Engineer: A tryptophan on one of the target's strands meets two binder helices at once. The target is an IrrE N-terminal-like domain-containing protein from the Bacillus cereus group: MPKIYFRIFVSPDADISNERINWDLYIARRILKIQTWFIRNKEQGLNYFTLPKKYKFSDIVCRLSGKTEKELADYDPGTQKFKGDGRIINVYYLGGDAAGACEATGLSNNEATKGDFPILGSIYLSNNNTDEGKYLFSHELVHILFSRLVTTNEEGGNVRYDIIQDNPIEHDRDGHVTDVNNLMNRTTPVPTPFIEATRQAIRQGTPLPEIPQDLLTEKQREKALESQFVFK

The starting design is an 81-residue minibinder: MEDKELKELLRAIKKGDLDELKKALEKYAQVSKNSIFFYNQLEMFEDANEKERKEIMEDLKDYLRHQKKDSEEYKEVFGDK

Modelled complex:
Amino acid sequence: MPKIYFRIFVSPDADISNERINWDLYIARRILKIQTWFIRNKEQGLNYFTLPKKYKFSDIVCRLSGKTEKELADYDPGTQKFKGDGRIINVYYLGGDAAGACEATGLSNNEATKGDFPILGSIYLSNNNTDEGKYLFSHELVHILFSRLVTTNEEGGNVRYDIIQDNPIEHDRDGHVTDVNNLMNRTTPVPTPFIEATRQAIRQGTPLPEIPQDLLTEKQREKALESQFVFK
Amino acid sequence: MEDKELKELLRAIKKGDLDELKKALEKYAQVSKNSIFFYNQLEMFEDANEKERKEIMEDLKDYLRHQKKDSEEYKEVFGDK
């Protein structure tokens, strides 16, 4: 079964729990049909590492790479030598509210493309512990999985690097689709009773429900699984 | 309540019986505040090959190592240290 590896970080003042993180991972598994692997904080029995200082989601600009993103990318809690580091997706649960309408963002960053892994993937999440918010992780993950580096040779010998969205169905420049039931709609759809029904089934010891709608098409799922971030 | 279910889960881990482990994980998930983690591990375990199952079991053990440490079942799985 295809695998994606995550390294999860939490700001000291973020209102985040192991349960929120595990729900984000569970939802992604149900949507993408993947295994979600992560580097555990074994010393503390946690799914995450605490960042060394407070970071706020408002310091992240959804379309711009900046100083905060670079500082976060340089932090290594001793996992630096994990196999496949360039293919590990870093996930940052930051403190504070959304930045305007942006409650989460998945950013792909290029390193001038001379290595085996031409893009690096990061997901940044605001304080949103609602059941509706548990679909944002998957939406941003799919943006990263659809990311492809395009190299353009310009007049004067300059090389330009662009990251585009390889969404196989009709989409806008940002990779968003018009179908309101598709995960990649700008307003991420929420099959609202699914999480509550799953909690009830767990408490009762009955079979877990299936997610009630197909949030990705088969073509979208197949394309996502072709990503450099997916281990076969 | 969690103490009983944790002991049963640790026993299932020691035995290595897959059917017993599944039942113990489901029972522990009923009482755990981190219940969906155990379902994530269970679903990954059922779909995994032998090599992957060892990795999943190691992750489960790492999580459980930080739970209550005062039972005989805990000592049988993790030892004194």

Analyst: That tryptophan is W37. Every structure and binding outcome here is computed, not measured.

Engineer: The first round changes binder I36, which rests in helix 3 against target N22, W23 and Y26. How does I36→Q affect affinity?

Analyst: It probably lowers it greatly, and no reliable pose emerges. A polar amide likely suits this aromatic patch poorly.

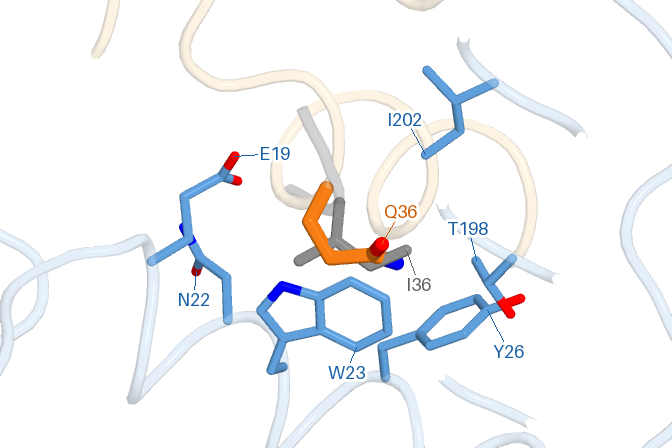
I36→Q near target N22, W23 and Y26, with the old side chain gray, the new one orange and target residues blue. These views use one predicted model apiece and draw its polar contacts as dashes; a bond that most other predictions lack is treated as absent in the text.

Engineer: Binder A48, in a loop, grazes target Q35. Is A48→L a gain, a loss or neutral?

Analyst: A large predicted loss, with no trustworthy placement of the binder. Leucine may be too bulky here.

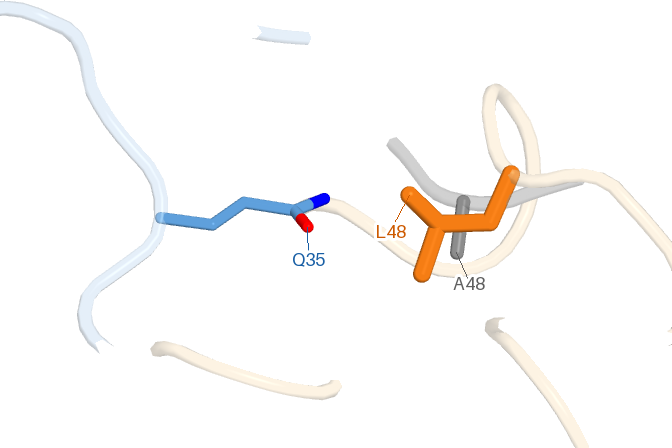
A48→L beside target Q35, laid onto the parent's pose.

Engineer: Binder D59, in helix 4, lies against target R40. Will D59→T bind worse?

Analyst: No, far better by prediction, so it becomes the parent sequence. Threonine touches target F38 as well as R40, and the backbone of binder S35 and I36 gains hydrogen bonds to target E19. Its methyl group plausibly suits the aromatic neighbor.

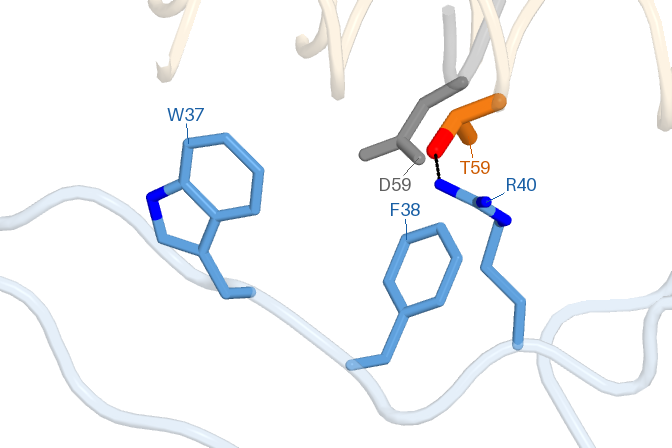
D59→T with target W37, F38 and R40.

Engineer: Binder Q30, in helix 2, contacts target G205. What does Q30→R do to affinity?

Analyst: It probably raises it, and the change is kept. Arginine lies along target R203, while binder Y39 picks up target Y26. With two positive charges involved, the benefit presumably comes from packing by the long side chain.

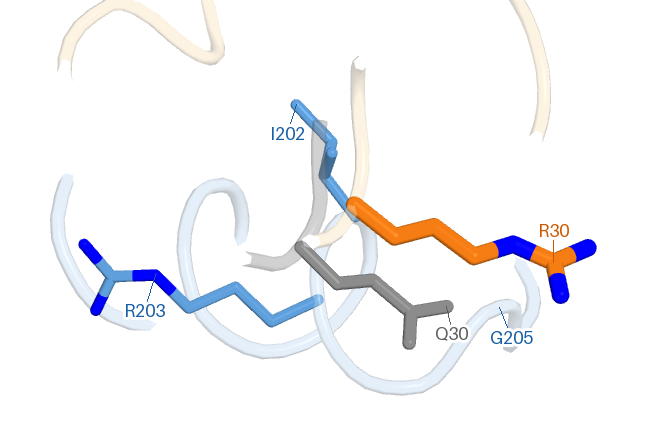
Q30→R with target I202, R203 and G205.

Engineer: With binder R30 now against target R203, how would you label R30→S?

Analyst: A predicted loss. Serine makes no lasting target contact, probably because it is too short.

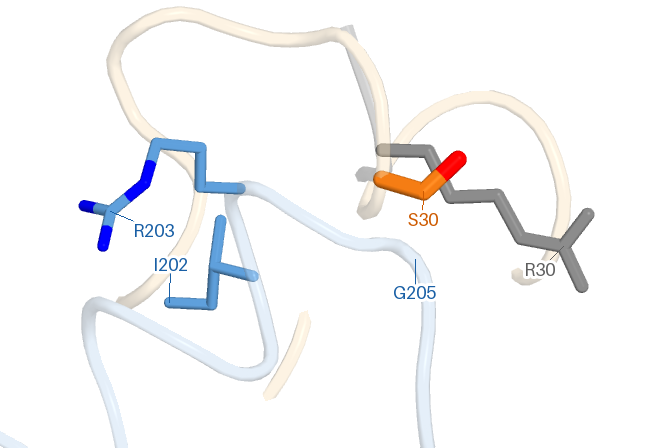
R30→S with target I202, R203 and G205.

Engineer: Binder E43 forms salt bridges with target R29 and R30, and binder T59 touches target F38 and R40. Does E43→D/T59→E weaken binding?

Analyst: Yes, it is predicted to. Binder D43 keeps both bridges. Binder E59 pairs with target R40 and touches W37, but leaves F38. Losing that aromatic contact could matter, though neither change is tested alone.

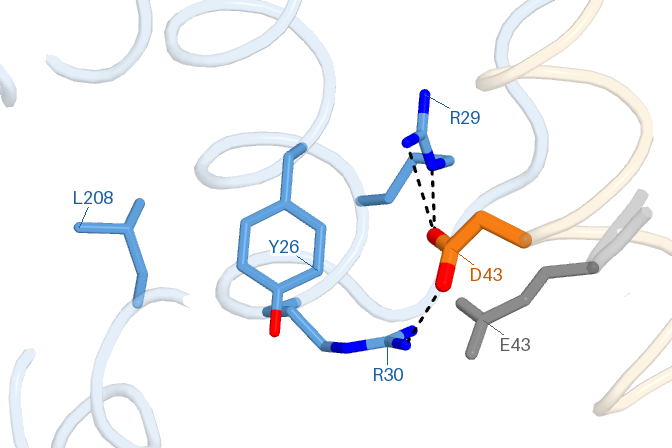
E43→D with target Y26, R29, R30 and L208.

Engineer: Binder A29 only brushes target I202. How does A29→V shift affinity?

Analyst: It probably leaves it about unchanged, so alanine stays. Valine settles against I202, but binder S35 and E58 lose backbone hydrogen bonds to the target, perhaps cancelling any benefit.

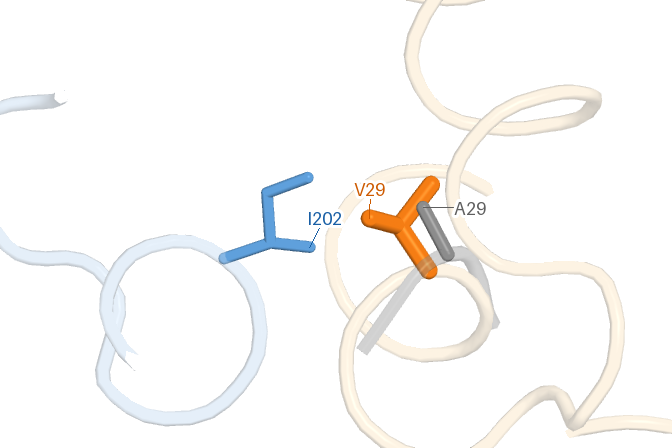
A29→V beside target I202.

Engineer: Binder A48 skims target Q35. Binder H66 touches target E43, Q44 and G45, and hydrogen-bonds to that glutamate's backbone. Gain, loss or neutral for A48→S/H66→V?

Analyst: A predicted gain, and both changes enter the parent sequence. Binder S48 and the backbone of binder D47 now hydrogen-bond to target Q35, while valine rests on target Q44 and G45. A small hydroxyl may fit where leucine does not, but either change could be responsible.

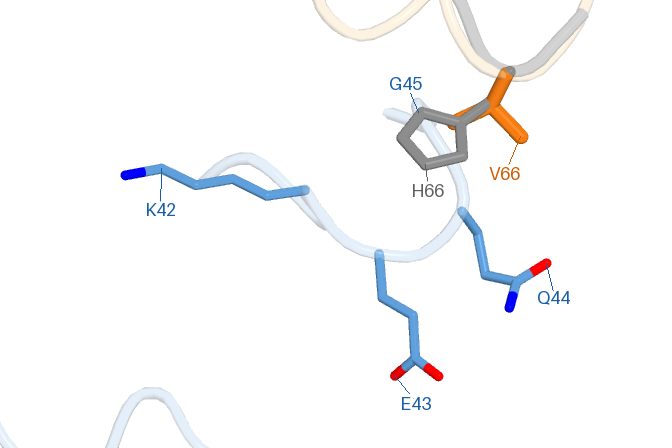
H66→V with target K42, E43, Q44 and G45.

Engineer: Binder D47 touches target M1 and bonds to target Q35 through its backbone. Is D47→T going to bind worse?

Analyst: No, about equally in the prediction, and aspartate remains. Threonine keeps both contacts and adds a hydrogen bond to Q35, which seems to be worth little.

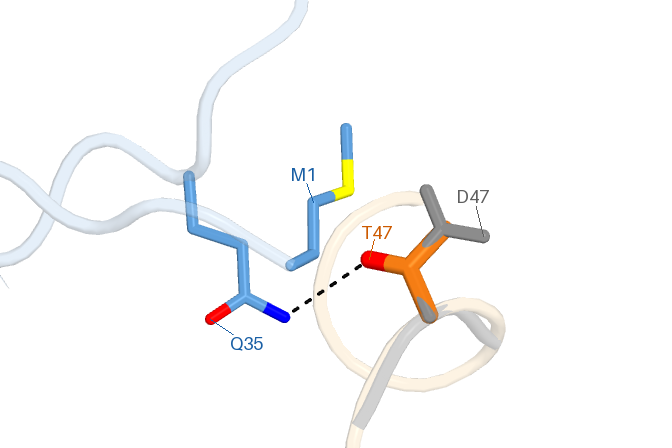
D47→T with target M1 and Q35.

Engineer: Binder R30 leans on target R203, and binder E58 hardly reaches target R40. What happens to affinity with R30→L/E58→F?

Analyst: It probably falls. Leucine only grazes target I202 and G205, phenylalanine's backbone bonds to target R40, and binder S35 and I36 lose target E19. That fits a need for reach at position 30, though phenylalanine may share the blame.

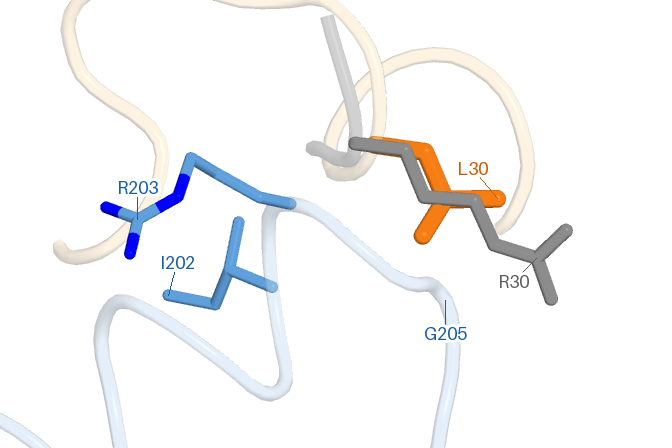
R30→L with target I202, R203 and G205.

Engineer: Binder S35 hydrogen-bonds through its backbone to target E19. Which label fits S35→A?

Analyst: Loss, as modelled. That bond survives, yet binder helix 4 loses contacts with target R40 and K42. The local contacts don't explain this, although serine may help cap the start of helix 3.

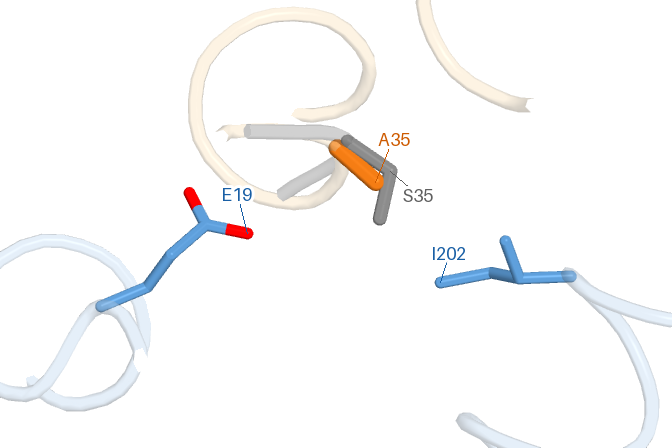
S35→A with target E19 and I202.

Engineer: Binder N34, in a loop, makes marginal contact with target E19. Would N34→D bind less well?

Analyst: No, it is expected to bind about equally, and is not kept. It puts a like charge near E19, perhaps tolerated because water screens the pair.

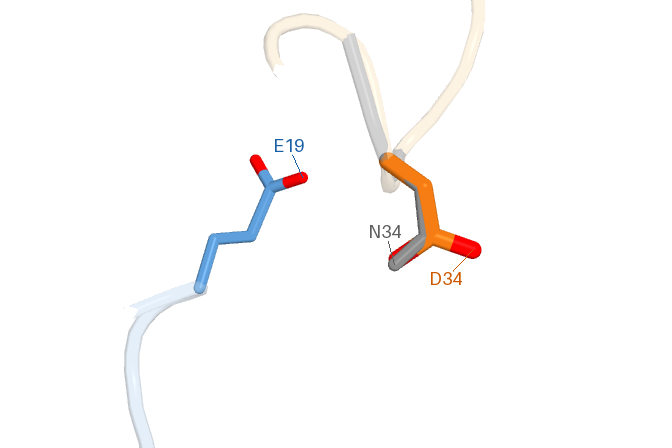
N34→D beside target E19.

Engineer: Binder E52 pairs with target K3 and touches W37, while binder E58 sits at the fringe of target R40. How does E52→N/E58→D affect affinity?

Analyst: Probably very little, so the parent sequence stands. Binder N52 keeps target W37 but loses the K3 bridge, and binder D58 bonds to target R40 through its backbone. The bridge looks dispensable, unless the second change compensates.

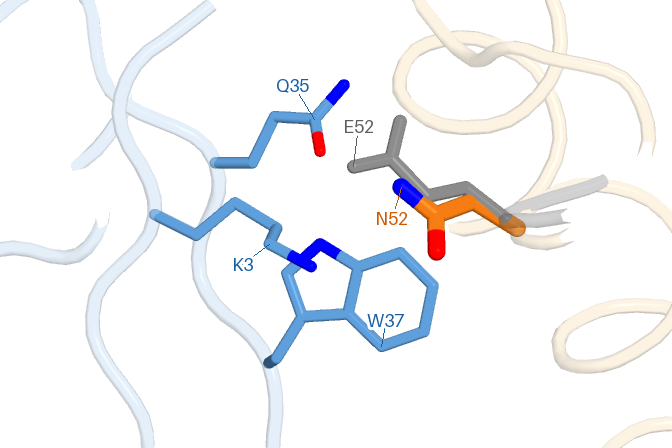
E52→N with target K3, Q35 and W37.

Engineer: Binder Y39 sits among target Y26, I202 and L208. Is Y39→W a gain, a loss or neutral?

Analyst: Neutral by prediction, and tyrosine stays. Tryptophan holds I202 and L208 but gives up Y26, and binder R30 moves from target R203 to I202. Either ring seems able to cover this hydrophobic patch.

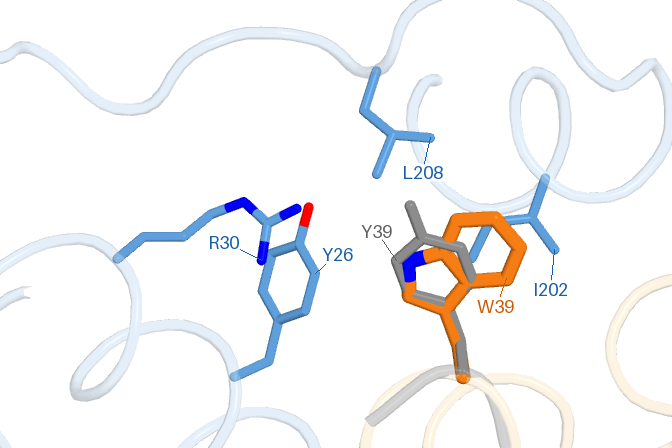
Y39→W with target Y26, R30, I202 and L208.

Engineer: Binder E55 lies on target W37 and forms a salt bridge with target R40. Does E55→Q bind worse?

Analyst: No, the modelled binding is about the same, and the change is left out. Glutamine loses the bridge but retains W37, suggesting the charge contributes little.

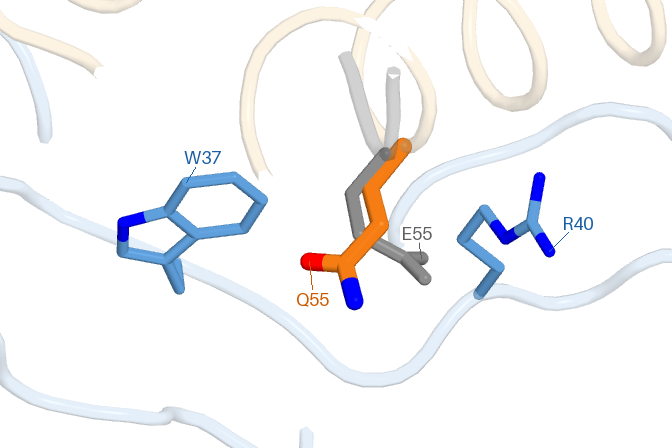
E55→Q with target W37 and R40.

Engineer: Binder N34 just reaches target E19, and binder E43 pairs with target R29 and R30. What does N34→D/E43→R do to affinity?

Analyst: It probably leaves it much the same, and neither change is kept. Binder D34 again sits near target E19. Binder R43 still touches target R29, but both bridges are gone. Since N34→D is neutral alone, those bridges appear unnecessary.

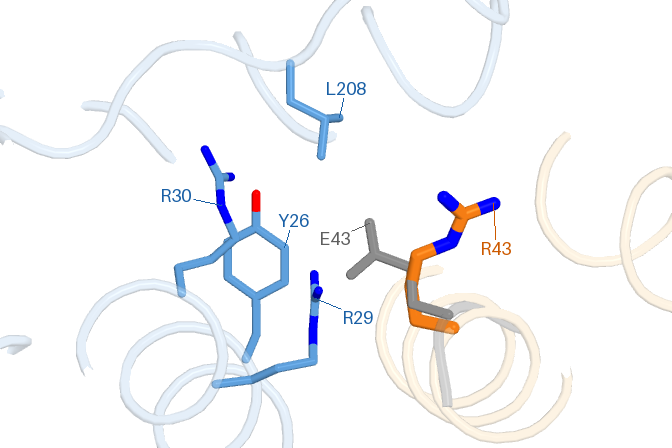
E43→R with target Y26, R29, R30 and L208.

Engineer: Which design comes out best overall?

Analyst: The one carrying Q30→R/A48→S/D59→T/H66→V, with a confidently modelled interface and far better predicted binding than the start: MEDKELKELLRAIKKGDLDELKKALEKYARVSKNSIFFYNQLEMFEDSNEKERKEIMETLKDYLRVQKKDSEEYKEVFGDK

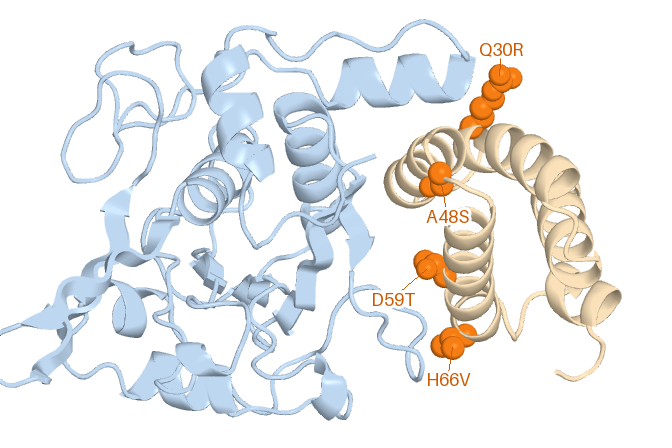
The final complex, with the target pale blue, the binder pale orange and side chains that differ from the start as orange spheres.

Engineer: So what does this target want from a binder?

Analyst: The predictions favor hydrophobic isoleucine at binder position 36 against target N22, W23 and Y26, with serine just before it, and threonine at 59 against target F38 and R40. They favor a long arginine at 30 reaching target R203, and accept tyrosine or tryptophan at 39 over target I202 and L208. Serine at 48 and valine at 66 are favored as a pair. Binder M44 and I56 cover target W37, though neither is varied.

On the binder, they argue against glutamine at 36, leucine at 48, alanine at 35, serine at 30 and probably an acid at 59. The salt bridges from binder positions 43, 52 and 55 look optional, so shape and packing seem to count for more here than matching charges.